Minibinder edits against NADH dehydrogenase [ubiquinone] 1 alpha subcomplex subunit 2

The binder covers a surface of NADH dehydrogenase [ubiquinone] 1 alpha subcomplex subunit 2 where a helix runs beside a strand. This patch offers nonpolar side chains, charged residues around them, and backbone groups open to hydrogen bonding. The binder is a largely helical minibinder of 64 residues.

Target sequence: MASVARRFPQHLKELRIHLCQRSPASEGARDWVKTQYVDIKKANPRFPILIRECSGVQPKVYARYEFGQEASADMTGFTTKQVSETIQSLVAQQPK

Starting binder sequence: DDEWRDSEAFHAMSYEEQLAIVRRVYRKYNGSFKAVLEQFRSYYKSEFQIDVVEALLREVVAEQ

Predicted complex (target, then binder):
Amino acid sequence: MASVARRFPQHLKELRIHLCQRSPASEGARDWVKTQYVDIKKANPRFPILIRECSGVQPKVYARYEFGQEASADMTGFTTKQVSETIQSLVAQQPK
Amino acid sequence: DDEWRDSEAFHAMSYEEQLAIVRRVYRKYNGSFKAVLEQFRSYYKSEFQIDVVEALLREVVAEQ
Repeated sequence: MASVARRFPQHLKELRIHLCQRSPASEGARDWVKTQYVDIKKANPRFPILIRECSGVQPKVYARYEFGQEASADMTGFTTKQVSETIQSLVAQQPK
Repeated sequence: DDEWRDSEAFHAMSYEEQLAIVRRVYRKYNGSFKAVLEQFRSYYKSEFQIDVVEALLREVVAEQ
């Protein structure tokens, strides 16, 4: 079930998501994009959410924060809900 | 001229800018949902995510 989109904290600067167009391992990530991307962009119109496809890649999300800090999480085989929870966790993280 | 110079730039655009681009292509192809998706697949195969385009297209259709 999709979460209600909200405004991201200012210390979060960018999300990058890698996924495979066809693999079962990226199915949750693809479904997240289909169902959540627009709502999040509407809530955060200028926030960059970079979606990158590469054949055979394992799905992964990267968050870039202020002062050049980054975090990432593997999403291989995740359901849409697990993908959403993972991204929300990264959004909630405080930079060190 | 609806050429895309940088697919990374598309994903970084504001929502309003993304929607405007998809809306322009939608009108160019006489409101044909499938024709629009084919155009984006043809020009941006490996450099954009078609599910983003489709989701934006659904927003454009809903405006009508």

All structures and outcomes here are computed predictions, untested by experiment. Each mutant is made from the running best and compared with it, beginning with the starting design.

1. The first mutant has tyrosine in place of Gln18, a residue in the binder's second helix that hydrogen-bonds to target Tyr37. It is predicted to bind far worse. No reliable placement on the target emerges, so new contacts cannot be described. A rigid ring probably cannot reproduce the bond made by the slimmer, flexible glutamine.

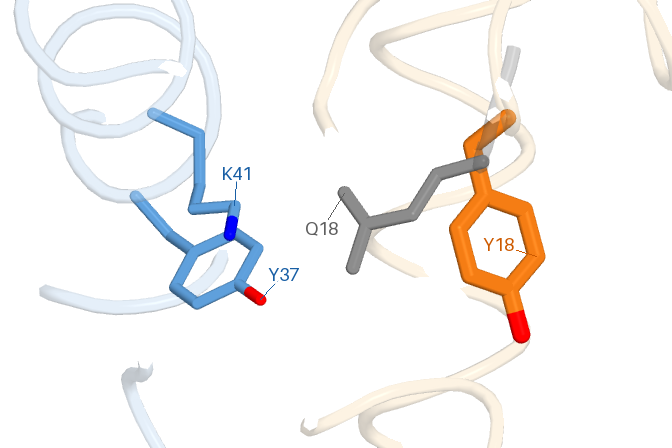
Tyrosine (orange) in place of binder Gln18 (gray), with target Tyr37 and Lys41 (blue). Throughout, dashed lines are the polar contacts of just the one model drawn; only those that persist from model to model count as bonds in the text.

2. Lysine goes in place of Ile50, in the binder's fourth helix, which only grazes target Glu53. Predicted binding is essentially unchanged, and the edit is not kept. Lysine also just brushes Glu53, while binder Gln49 loses its hydrogen bond to that residue. The position seems too peripheral for the opposite charges to pair usefully.

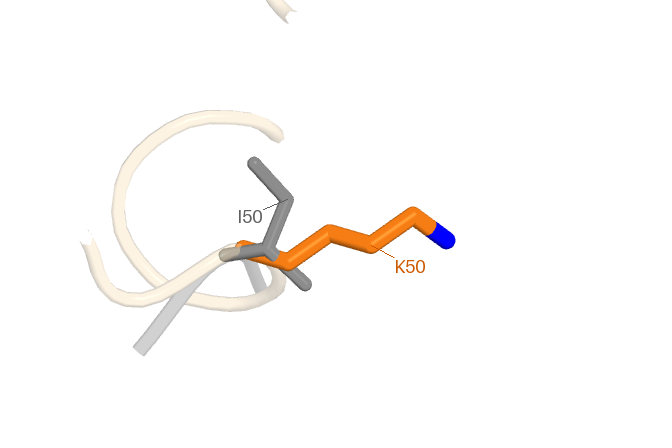
Lysine in place of binder Ile50, with no target residue near enough to draw.

3. This mutant carries glutamate in place of Tyr15, in the binder's second helix. The tyrosine rests against target Val38, Lys41, Lys42 and Pro45, and shares a backbone hydrogen bond with Pro45. The modelled interface deteriorates sharply, and the binder's position becomes uncertain. Although the lysines might attract an acid, this site apparently depends on a broad ring covering nonpolar surface.

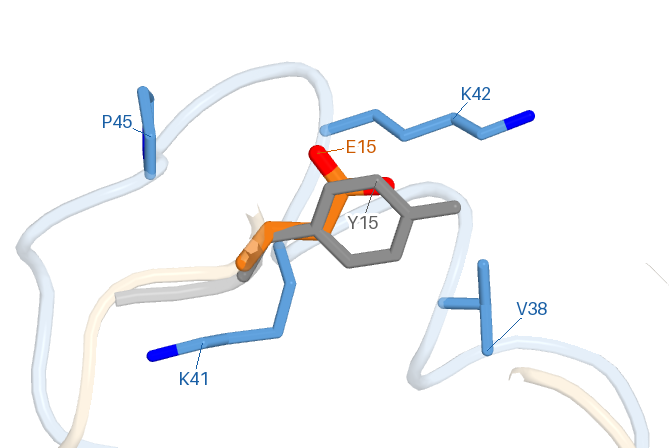
Glutamate in place of binder Tyr15, with target Val38, Lys41, Lys42 and Pro45.

4. Arginine stands in place of Val52, which reaches from the binder's fourth helix to target Tyr37 and Ile51. The edit is predicted to destabilize the complex severely. No dependable arrangement of the chains is found, plausibly because a long, charged side chain is hard to bury in a small nonpolar site.

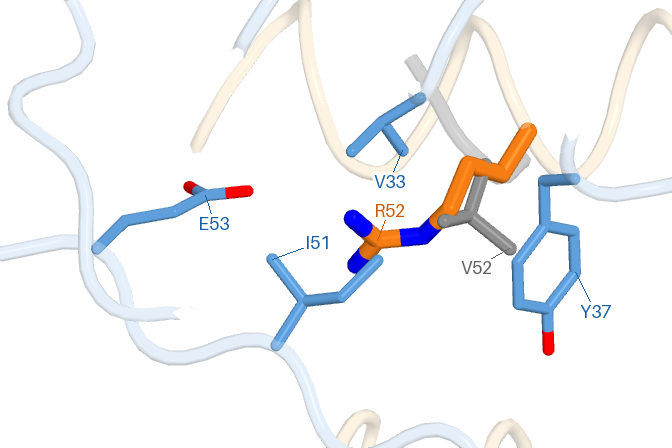
Arginine in place of binder Val52, with target Val33, Tyr37, Ile51 and Glu53.

5. The edit is threonine in place of Ser46, a binder loop residue with no lasting target contact. The mutant is about level by the score, and serine stays. Threonine makes no lasting contact either, so its extra methyl group presumably has little to affect.

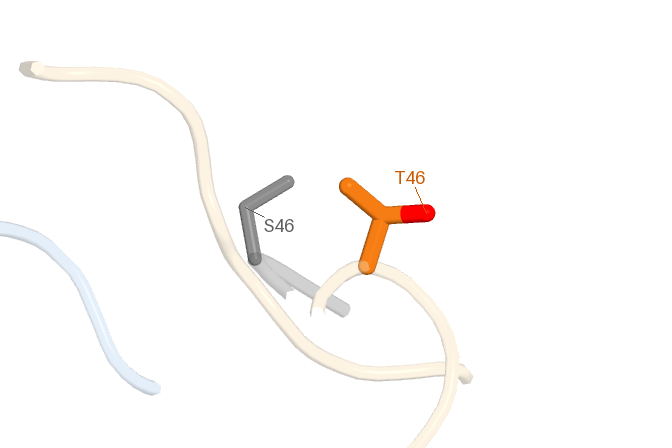
Threonine in place of binder Ser46, with no target residue near enough to draw.

6. Methionine goes in place of binder Val52, the helix residue lying against target Tyr37 and Ile51. The edit is expected to reduce affinity. Methionine touches target Val33 and Tyr37 but leaves Ile51, as does binder Gln49. Target Val38 gains contact with binder Ala55 and loses it with binder Tyr15 and Glu59. Together with the arginine result, this suggests that the site needs a compact side chain and that nonpolar character alone is insufficient.

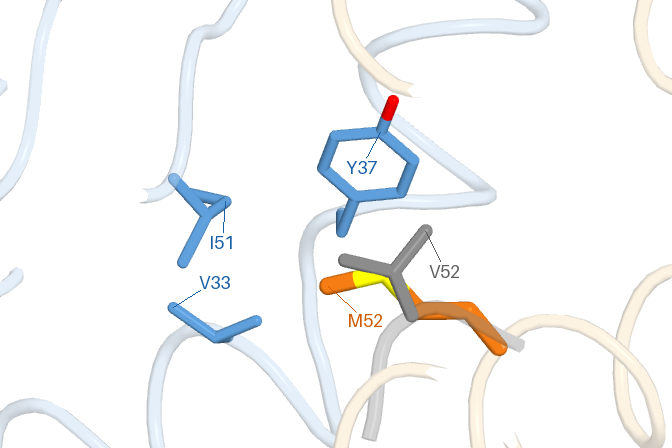
Methionine in place of binder Val52, with target Val33, Tyr37 and Ile51.

7. This mutant has phenylalanine in place of His11, in the binder's first helix. Histidine lies against target Leu50 and Ile51 and hydrogen-bonds to the Ile51 backbone. The modelled interface improves, and the mutant becomes the running best. Phenylalanine gives up that bond, but still touches both residues and adds target Tyr37. Binder Ser7 now bonds to the target Ile51 backbone, binder Ser46 bonds to target Glu53, and binder Glu47 meets target Gln21. Meanwhile binder Gln49 lets go of target Ile51 and its bond to Glu53, and binder Tyr15 leaves target Val38. The nonpolar ring probably suits this patch better, with serine taking over the polar role.

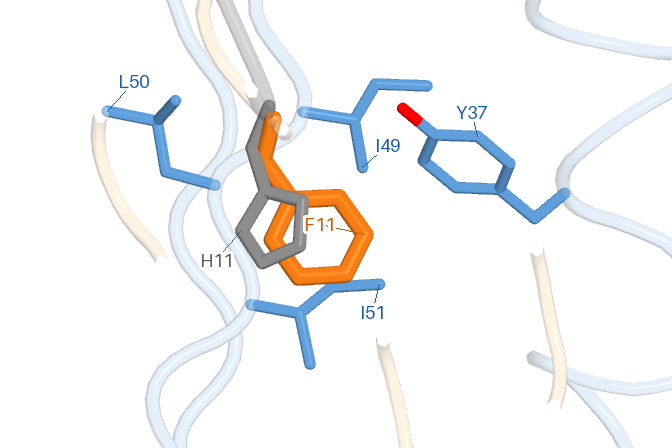
Phenylalanine in place of binder His11, with target Tyr37, Ile49, Leu50 and Ile51.

8. Asparagine stands in place of Trp4, a binder loop residue spread over target His18, Arg52, Glu53, Cys54 and Val57. Expected affinity hardly moves, and tryptophan stays. Asparagine touches target Arg52 and bonds to the Glu53 backbone, while binder Glu8 forms a salt bridge with that arginine. Binder Arg5 loses its hold on target Glu53, and binder Ser7 its bond to target Ile51. The new polar contacts may offset these losses.

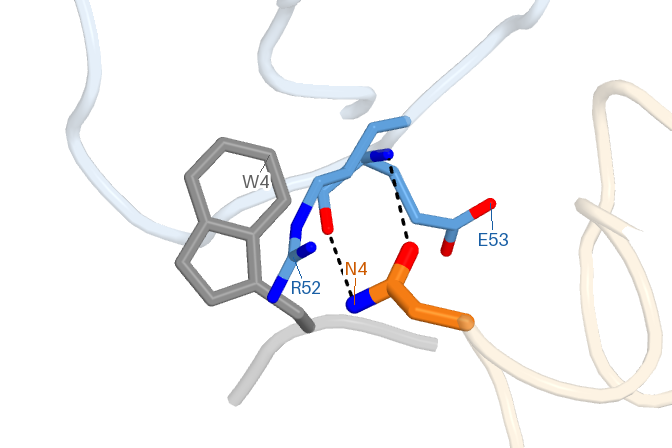
Asparagine in place of binder Trp4, with the old binder laid onto the new pose, beside target Arg52 and Glu53.

9. The edit is methionine in place of binder Phe11, which covers target Tyr37, Leu50 and Ile51. The mutant is predicted to bind about equally well and is not carried forward. The binder shifts, and methionine lies against target Tyr37, bonding to it through its own backbone. Binder Gln49 regains its bond to target Glu53, while binder Trp4 leaves target His18, Arg52 and Glu53. A flexible nonpolar chain seems to permit a different but comparable fit.

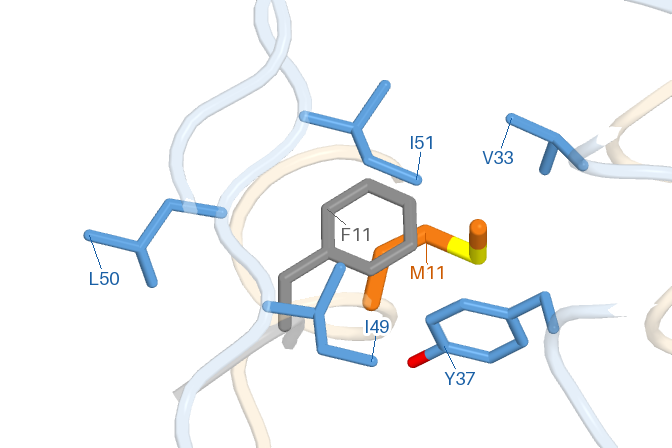
Methionine in place of binder Phe11, with target Val33, Tyr37, Ile49, Leu50 and Ile51.

10. Isoleucine goes in place of Phe48, in the binder's fourth helix, whose contacts are target Leu19, Cys20, Gln21, Arg30, Val33, Ile51 and Glu53. The edit is expected to enhance affinity and joins Phe11 in the running best. Isoleucine drops target Cys20 and Gln21, keeps the rest, and adds a hydrogen bond from its backbone to Glu53. The smaller side chain may fill the nonpolar site while letting the main chain settle closer.

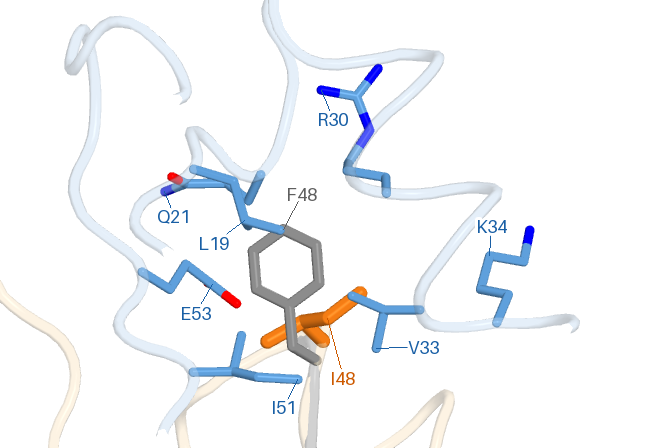
Isoleucine in place of binder Phe48, with target Leu19, Gln21, Arg30, Val33, Lys34, Ile51 and Glu53.

11. This mutant carries alanine in place of Ser7, the binder loop residue bonded to the backbone of target Ile51. It is inferior by the score. Alanine makes no persistent contact, and binder Ile48 loses target Leu19. The missing hydroxyl is the likely cause, although mutant 8, with other polar contacts gained, tolerates losing the same bond.

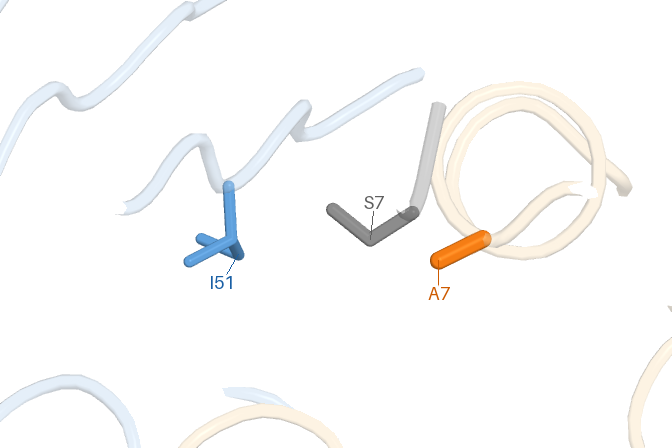
Alanine in place of binder Ser7, with target Ile51.

12. Leucine stands in place of Asp51, in the binder's fourth helix, which leans on target Lys34. The modelled interface holds steady, and aspartate is retained. Leucine leans on the same lysine, suggesting that this contact does not rely on a negative charge.

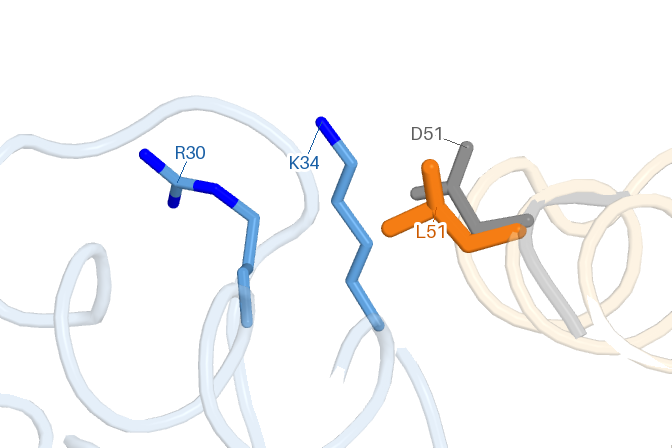
Leucine in place of binder Asp51, with target Arg30 and Lys34.

13. The edit is tyrosine in place of Met13, a binder loop residue whose backbone bonds to target Lys41. The predicted stability of the complex is much the same, so methionine stays. The bond persists, and binder Glu8 gains a salt bridge with target Arg16. Side-chain identity probably matters little where the main chain makes the contact.

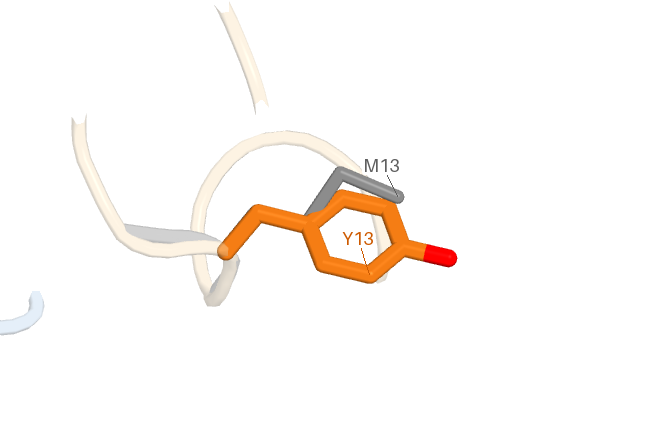
Tyrosine in place of binder Met13, with no target residue near enough to draw.

14. Threonine again goes in place of binder Ser46, which now hydrogen-bonds from its loop to target Glu53. The mutant is predicted to bind worse. Threonine touches Glu53 without bonding, and binder Trp4 leaves target His18, Arg52 and Glu53. New bonds, from the binder Glu47 backbone to target Gln21 and from binder Gln49 to the target Ile51 backbone, do not compensate. The methyl group, harmless in mutant 5, seems to interfere once this residue engages the target.

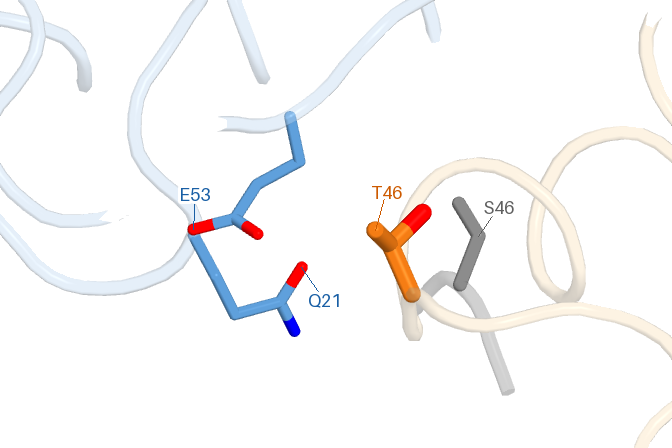
Threonine in place of binder Ser46, with target Gln21 and Glu53.

15. This mutant has leucine in place of Arg5, a binder loop residue that rests on target Glu53 and bonds to it backbone to backbone. The edit is predicted to destabilize the complex. Leucine finds no lasting contact, and binder Trp4 loses target His18, Arg52 and Glu53. Arginine may help position the loop along the target strand, so even a backbone bond can depend on the side chain.

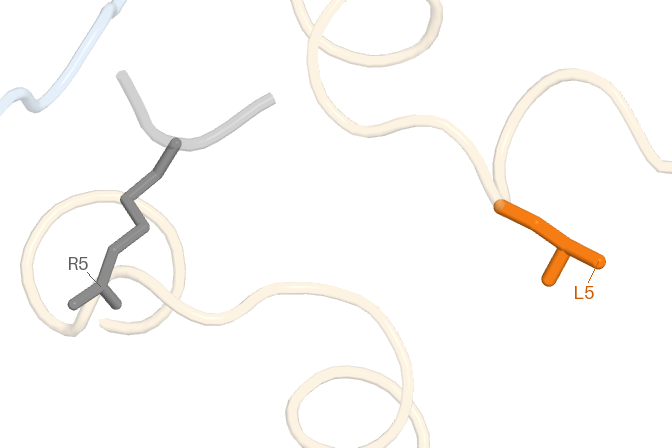
Leucine in place of binder Arg5, with the old binder laid onto the new pose and no target residue near enough to draw.

16. Isoleucine stands in place of binder Phe11, the helix residue over target Tyr37, Leu50 and Ile51. The modelled interface deteriorates. Isoleucine touches the same residues, binder Asp2 reaches target Cys54, and binder Glu8 pairs with target Arg16, so the contacts do not explain the result. Possibly a side chain branched near the backbone fits this helix less well than phenylalanine or methionine.

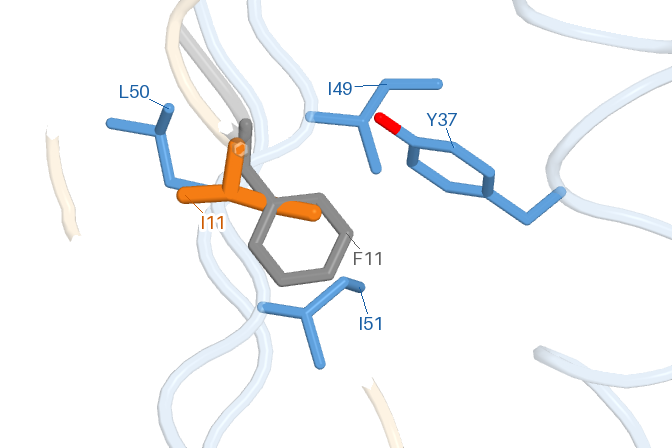
Isoleucine in place of binder Phe11, with target Tyr37, Ile49, Leu50 and Ile51.

The best design overall is mutant 10, with phenylalanine in place of His11 and isoleucine in place of Phe48. It is predicted to bind far better than the starting design, and its interface is modelled with confidence.

Final binder sequence: DDEWRDSEAFFAMSYEEQLAIVRRVYRKYNGSFKAVLEQFRSYYKSEIQIDVVEALLREVVAEQ

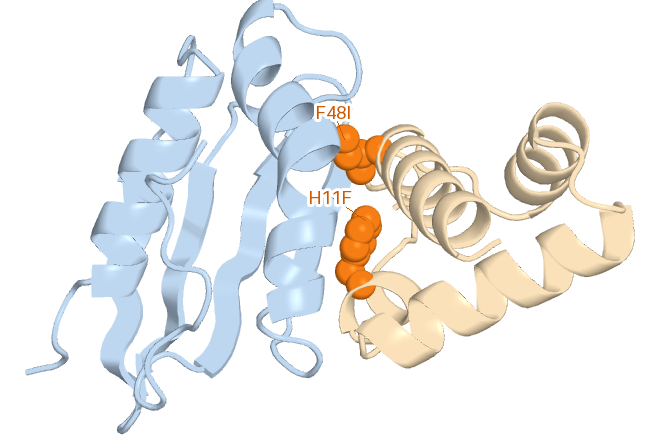
The whole final complex, with the target pale blue, the binder pale orange, and side chains that differ from the start as orange spheres.

The predictions favor well-fitted nonpolar side chains over target Val33, Tyr37, Leu50 and Ile51. On the binder, that means phenylalanine at position 11 (methionine is comparable), isoleucine at 48 and compact valine at 52. They also favor keeping binder Tyr15 against target Lys41, Lys42 and Pro45, and binder Gln18 bonded to target Tyr37. Along the target strand, they favor hydrogen bonds to Ile51 and Glu53, supplied by binder Ser7 and Ser46 and the backbones of binder Arg5 and Ile48.

Binder positions 4, 13, 50 and 51 each tolerate the replacement tried, without predicted gain. The predictions weigh against long side chains at binder position 52, glutamate at 15, tyrosine at 18, histidine or isoleucine at 11, and loop edits at 5, 7 or 46 that break their hydrogen bonds to the target strand.